# Side-chain replacements in a nanobody against a DUF3253 protein

The target is a DUF3253 domain-containing protein from Alphaproteobacteria.

Target sequence: MEEKNEKSLDPIAEIILQTLERKVSVAPAEIARSLGEARRKAAEKPDAWRRFMNPVKQQMLFLAREGKIEIVRKGEVVDPEDFRGVVRMRLKVAD

Starting nanobody, numbered sequentially along the chain: QVQLVESGGGLVQAGGSLRLSCAASGFTFGLGSPRWYRQAPGKEREWVAAIILENGATYYADSVKGRFTISRDNAKNTVYLQMNSLKPEDTAVYYCNVKQDIGIFDGNHYWGQGTQVTVSA

Backbone model:
Amino acid sequence: MEEKNEKSLDPIAEIILQTLERKVSVAPAEIARSLGEARRKAAEKPDAWRRFMNPVKQQMLFLAREGKIEIVRKGEVVDPEDFRGVVRMRLKVAD
Amino acid sequence: QVQLVESGGGLVQAGGSLRLSCAASGFTFGLGSPRWYRQAPGKEREWVAAIILENGATYYADSVKGRFTISRDNAKNTVYLQMNSLKPEDTAVYYCNVKQDIGIFDGNHYWGQGTQVTVSA
């Protein structure tokens, strides 16, 4: 019988946070494209990476609700529970 | 049904402070996280601050970060906005808002009537 650590993160959430250790901000599409590239072989269509957009957005919203990242649109922090349009992620700055 | 009532607005000189309150009644829980918006004359309504119900995490628009603090009192079913170091550009009607908790991108908003904040130079 194994007990799971409740603090374990989804692999995508870990990739987002690791990326933000190296970059000031990152867009969900950048993460999705990185996931698509990890599949290596070039047999897939050029836009096959787009299937990762929804999972990445879900982890973005999760991390924002957890208080770990801010969601930014056009350089400004947005309401993480009510926003539209193209956004980027960055590590949350303590108030 | 759900009613939100803002209070605490008024006239204050630049550099002053005000504390806004938002009291919720009716179906007061089971809704999404509360937030503050504001609207200056001739401008679009803009988001100001939010507090996440589950863990108390707070988010602020860049224009108010460091000056405004959102908080809540669960016992009173009330959300507050402490506004310090007020500037004339903070002049607006301030609205309390909650959203139905049925999906991140879905749900109707519930709005209060608003409370006027006027900051004189």

All structures and binding effects described here are predicted by computation, not measured in a laboratory.

## F105->W

In the starting design, which is the first template, CDR3 residue F105 packs against target L61 and F83. With F105->W, predicted binding is essentially unchanged, and the template stays. Tryptophan touches the same two residues, while framework contacts with target D95 and V77 lapse. This hydrophobic patch seems to accept a larger ring without rewarding it.

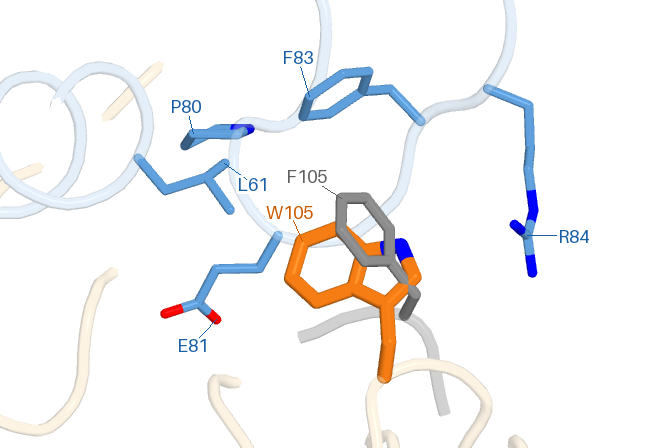
F105->W near target L61 and F83, with the old side chain in gray, the new one in orange and target residues in blue. Dashes in these pictures mark polar contacts in a single prediction; the text counts only contacts that most of the models share.

## Y59->K

Y59 in CDR2 hydrogen-bonds to the backbone of target A64 and I69 and packs against target E70, P80 and K92. The calculation strongly disfavors Y59->K, which is dropped. The mutant has no reliable modelled position on the target. Although lysine could in principle pair with target E70, a flexible, charged chain is probably a poor substitute for the ring's broad packing surface.

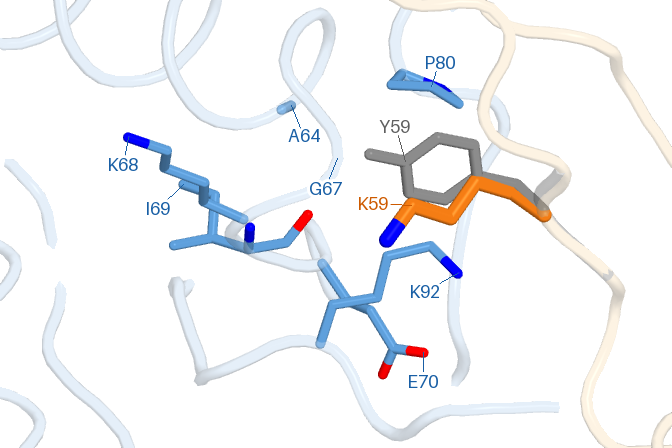
Y59->K, laid onto the template's pose, with target A64, I69, E70, P80 and K92.

## R35->M

R35 in CDR1 lies against target D79 and forms salt bridges with it and with target E81. R35->M is expected to hurt binding severely and is not kept. No convincing complex emerges. Methionine is long but neutral, so the likely cause is the loss of a counter-charge for these acidic residues.

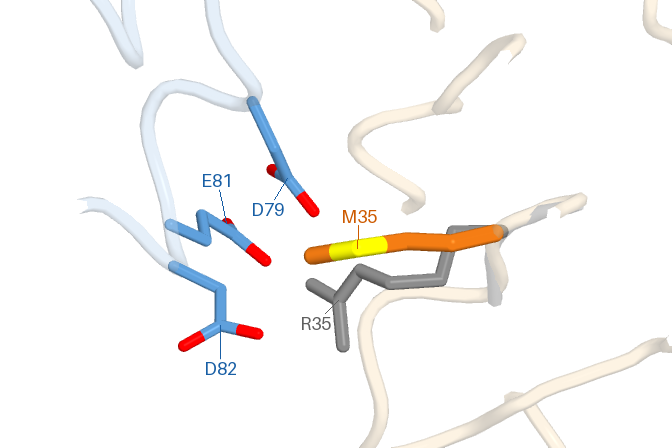
R35->M, laid onto the template's pose, with target D79, E81 and D82.

## Y59->W

Y59->W puts a two-ring side chain in place of the tyrosine that sits among target A64, I69, E70, P80 and K92. Predicted binding is far weaker, and the template stands. The mutant's placement is uncertain, but the result suggests that aromatic character is not enough: the indole may be too bulky for this site.

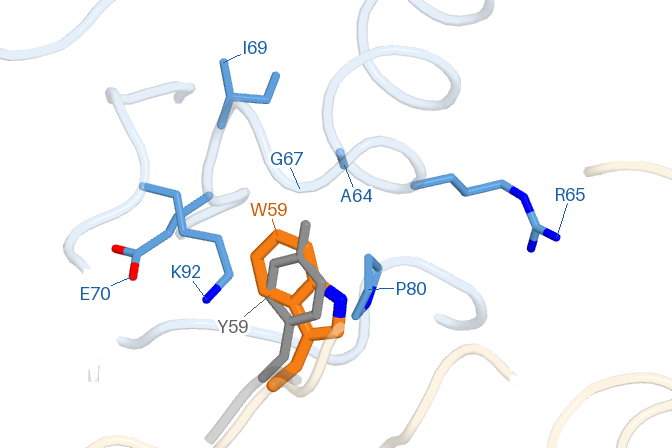
Y59->W with target A64, I69, E70, P80 and K92.

## A57->V

A57 in CDR2 grazes target G67. The calculation favors A57->V, and this mutant becomes the template. Valine packs properly against that glycine. Because glycine has no side chain, its backbone is exposed, and the two extra methyl groups probably fill space that alanine leaves open.

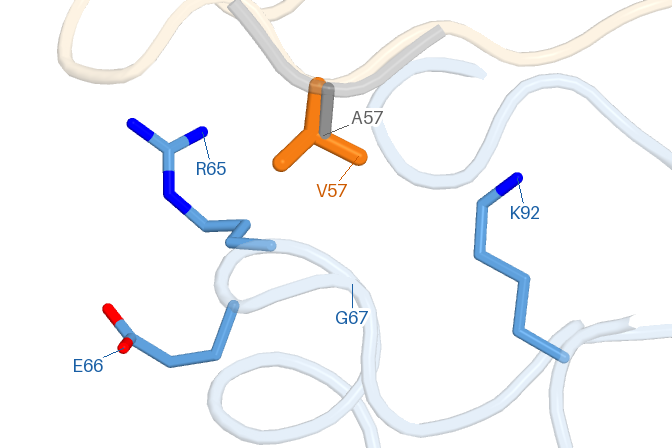
A57->V with target R65, E66, G67 and K92.

## E54->D

In this template, CDR2 residue E54 lies near the like charge of target E81. E54->D makes no appreciable difference to predicted binding and is not adopted. The shorter aspartate escapes that neighbor but finds no stable partner, which may be why nothing is gained.

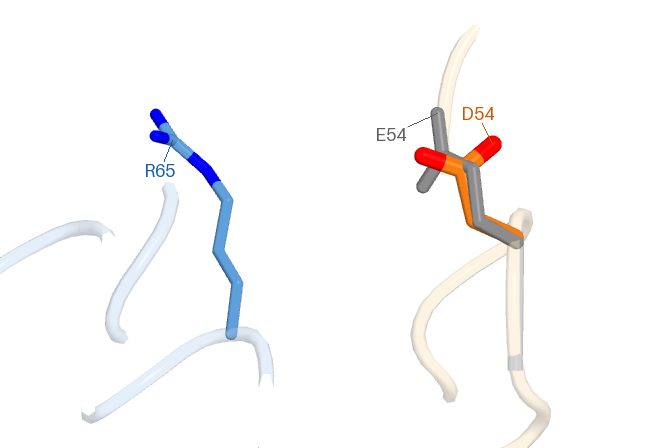
E54->D beside target R65.

## I52->Y/N55->T/I104->F

In CDR2, I52 rests on target E81 and N55 hydrogen-bonds to the backbone of target R65; in CDR3, I104 touches target L61. Predicted binding is stronger with I52->Y/N55->T/I104->F, and all three replacements enter the template.

Y52 packs against target R65, P80 and E81 and hydrogen-bonds to the last of these. T55 preserves the backbone bond, and F104 contacts target Q58. Elsewhere, binder K99 gains a salt bridge with target E81 and binder Y37 switches from target D82 to D79, while binder S33 and K65 lose polar contacts. Tyrosine's combination of ring and hydroxyl plausibly suits this partly charged surface, but no single replacement can be credited.

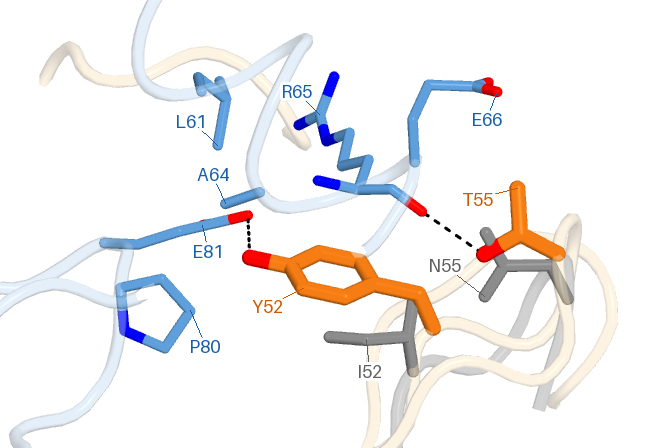
I52->Y/N55->T with target A64, R65, P80 and E81.

## R35->K/Y52->D/I102->Y

R35 now pairs with target D79 and packs against D79 and E81, while Y52 spans target R65, P80 and E81. I102 in CDR3 lies against target R65 and bonds to it through its own backbone. R35->K/Y52->D/I102->Y is expected to hurt binding greatly, so the template is retained. The mutant yields no dependable pose. Aspartate at 52 is a plausible culprit, since it removes a ring and brings negative charge near target E81, but its effect is not isolated.

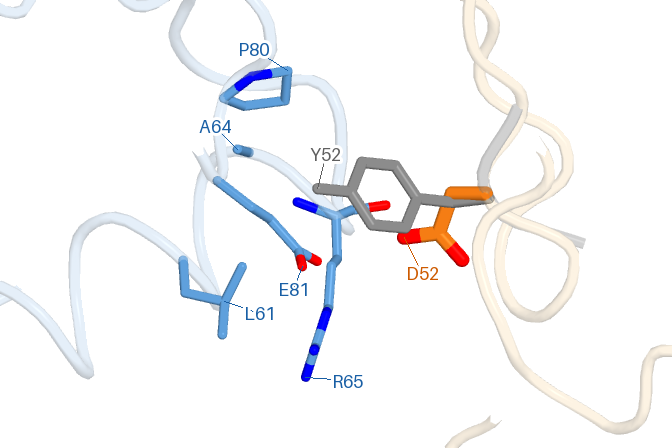
Y52->D, laid onto the template's pose, with target R65, P80 and E81.

## Y52->D/Y59->V/I102->N

Y52->D/Y59->V/I102->N alters both CDR2 tyrosines, which share target P80 as a packing partner, and the isoleucine on target R65. This mutant is heavily disfavored by the calculation and is discarded. It cannot be placed with confidence. Shrinking both rings and making 102 polar probably removes much of the packing, although the share of each replacement is unknown.

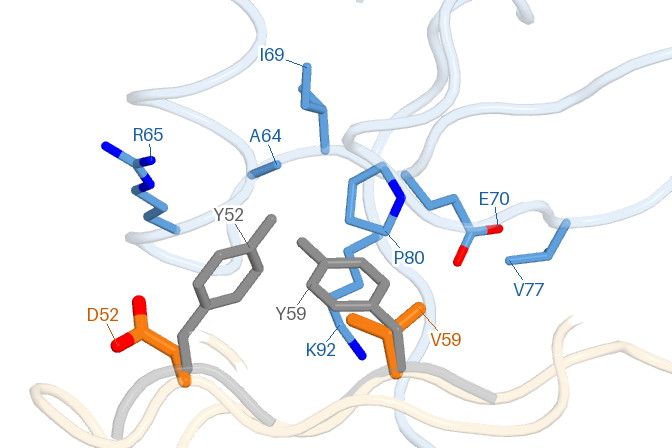
Y59->V/Y52->D, laid onto the template's pose, with target A64, R65, E70, P80 and K92.

## Y59->R

Y59 still bonds to the backbone of target A64 and I69 and packs against target A64, E70, P80 and K92. With Y59->R, predicted binding is much weaker, and the replacement is rejected. The model settles on no trustworthy arrangement. Arginine has a flat end group, but like lysine it is flexible and would bring positive charge near target K92, which may explain the shared result.

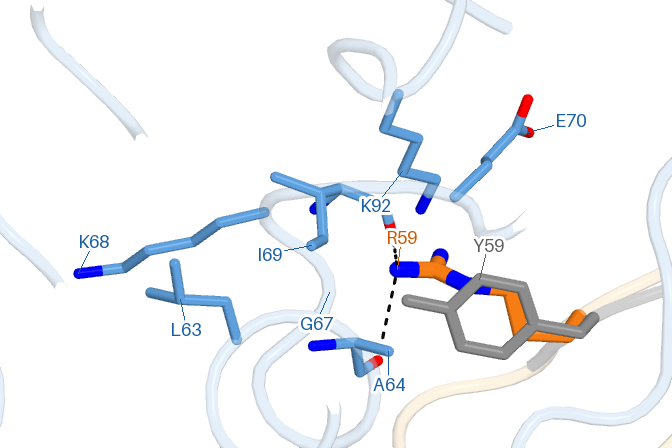
Y59->R with target A64, I69, E70 and K92.

## T58->S/Y59->I/F104->R

T58 in CDR2 hydrogen-bonds to target D95 and, through its backbone, to target K92. Y59 occupies its site beside target P80, and F104 touches target Q58. T58->S/Y59->I/F104->R is expected to hurt binding and is not carried forward.

S58 keeps only the backbone bond, I59 reaches only target P80, and R104 has no lasting contact. Binder K65 also approaches the like charge of target R90. Contacts thin out at all three positions, so any of them could contribute.

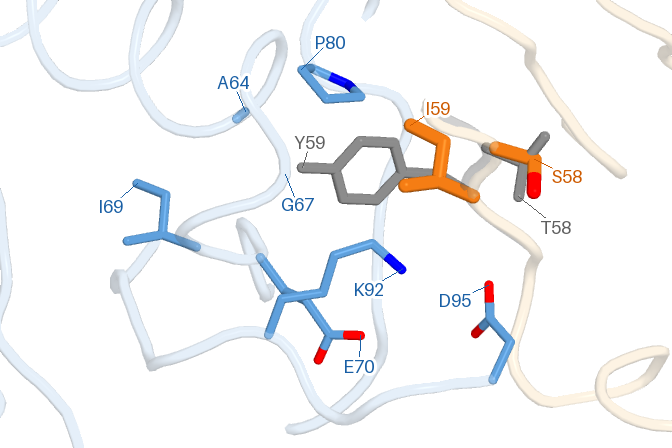
Y59->I/T58->S with target A64, E70, P80, K92 and D95.

## E54->D

E54->D is now made in the template containing Y52, T55 and F104, where E54 has no steady contact with the target. Predicted binding is stronger, and the mutant becomes the template.

D54 forms a salt bridge with target R65. Binder K99 and I102 add contacts with target E81, and binder Y37 regains target D82, while some packing is lost, including that of F104 on target Q58. The same replacement was neutral earlier, so the intervening changes may position the loop to let the shorter acid reach the arginine.

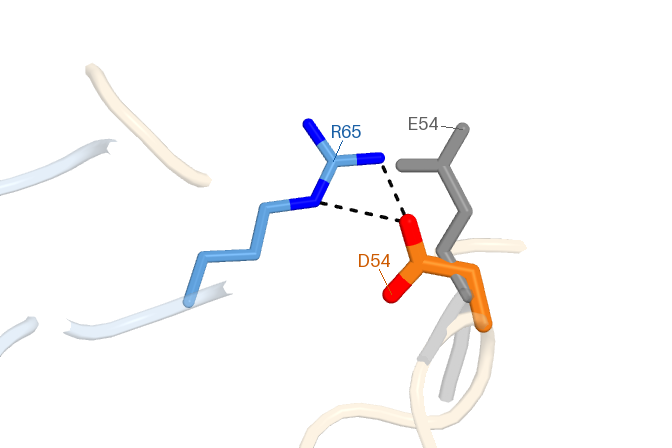
E54->D beside target R65.

## D101->R

D101 in CDR3 makes no persistent contact with the target. The calculation disfavors D101->R, and aspartate stays. The arginine sits close to target R65, binder I102 loses its packing there, and binder K99 loses its salt bridge and packing with target E81. Repulsion between the arginines probably disturbs the loop, outweighing new contacts of binder F104 and F105 with target Q58.

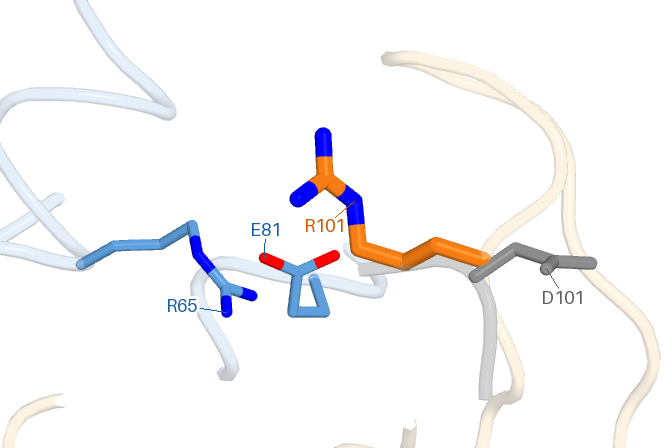
D101->R with target R65 and E81.

## L31->S

L31 in CDR1 has no regular partner on the target. L31->S leaves predicted binding about the same and is not retained. Serine makes no steady contact either, consistent with a position outside the interface.

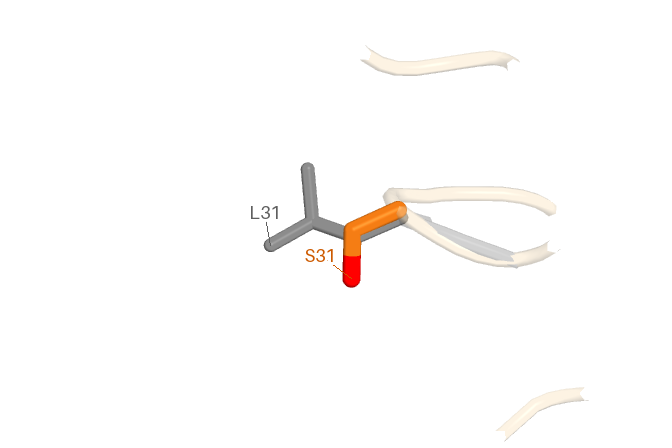
L31->S, with no target residue near enough to be drawn.

## R35->M

R35->M is repeated in the present template, where the arginine's one contact is a salt bridge with target D79. Again predicted binding is far weaker, and arginine is kept. No credible pose is found, suggesting that the contacts gained elsewhere cannot make up for this charge.

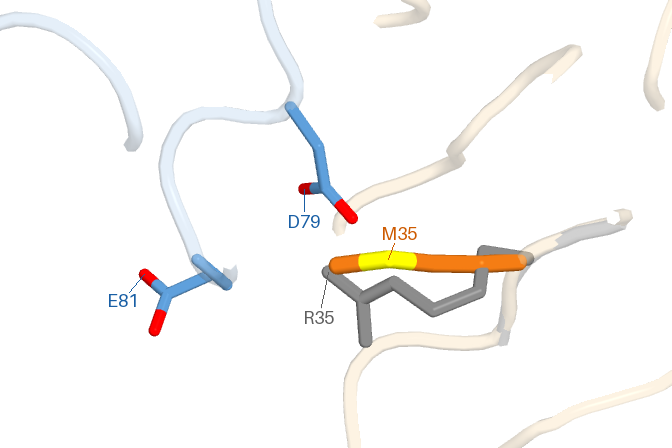
R35->M, laid onto the template's pose, with target D79 and E81.

## Y59->F

Y59->F removes the hydroxyl that bonds to the backbone of target A64 and I69. The calculation shows no clear preference, so tyrosine remains. Phenylalanine loses both hydrogen bonds but keeps the packing against target A64, E70, P80 and K92, and binder F105 gains contact with target F83. Taken with the other mutants at 59, this suggests that the ring's size and shape matter more than the hydroxyl.

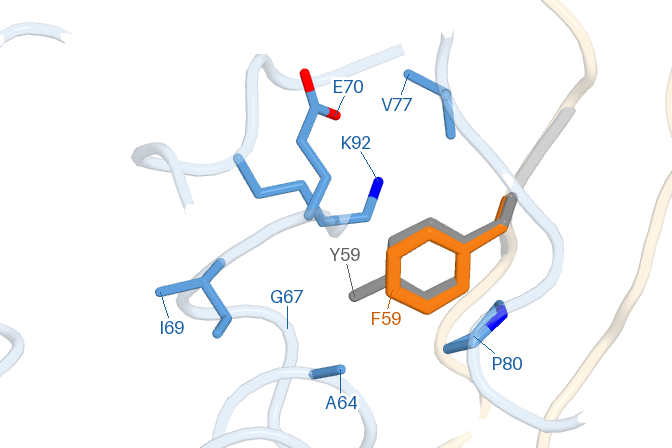
Y59->F with target A64, I69, E70, P80 and K92.

## R35->K

R35->K, this time alone, shortens the basic side chain that pairs with target D79. It is expected neither to help nor to hurt, and the template is unchanged. Lysine packs against target D79 and forms a salt bridge with target E81, while binder K99 loses its packing on that glutamate. Positive charge thus appears to be the requirement at 35, and the earlier triple mutant containing K35 more likely suffered from its other replacements.

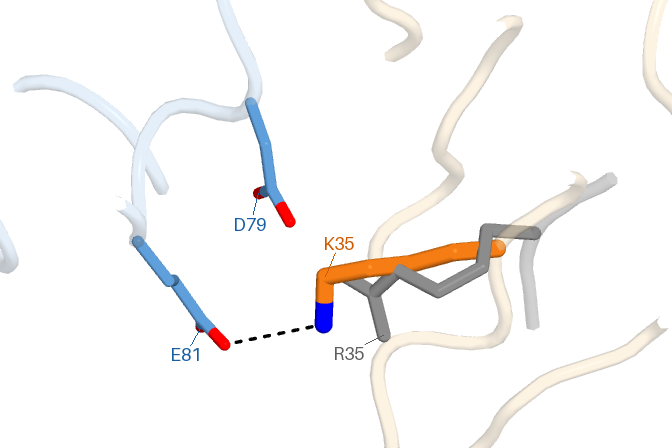
R35->K with target D79 and E81.

## The resulting design

The best design carries I52->Y/E54->D/N55->T/A57->V/I104->F. Its predicted binding is far stronger than that of the starting nanobody, and its interface is modelled with confidence.

Final sequence: QVQLVESGGGLVQAGGSLRLSCAASGFTFGLGSPRWYRQAPGKEREWVAAIYLDTGVTYYADSVKGRFTISRDNAKNTVYLQMNSLKPEDTAVYYCNVKQDIGFFDGNHYWGQGTQVTVSA

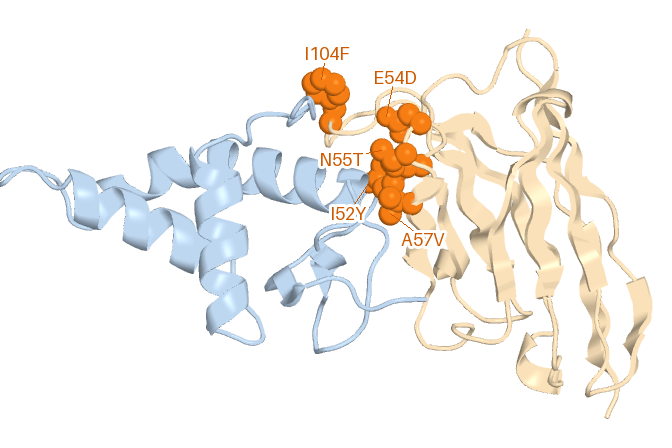
The whole final complex, with the target in pale blue, the binder in pale orange and the side chains that differ from the start as orange spheres.

## What the predictions favor against this target

The predictions favor a binder that meets the acidic loop at target D79, E81 and D82 with positive charge and hydrogen bonds. Binder position 35 needs arginine or lysine, supported by K99 and Y37, while framework W47 covers target V77 to D79. Position 59 needs a single aromatic ring, tyrosine or phenylalanine, against target A64, E70, P80 and K92.

Around target R65 and G67, the calculation prefers valine at binder position 57 and, once Y52, T55 and F104 are present, aspartate at 54. Those three are favored as a group, with Y52 making the broadest contacts. Position 105 accepts phenylalanine or tryptophan against target L61, and position 31 appears to matter little.

The replacements to avoid are neutral methionine at 35, basic or oversized side chains at 59, and arginine at 101 near target R65. Aspartate at 52 and branched aliphatic residues at 59 are also suspect, though they appear only in combinations.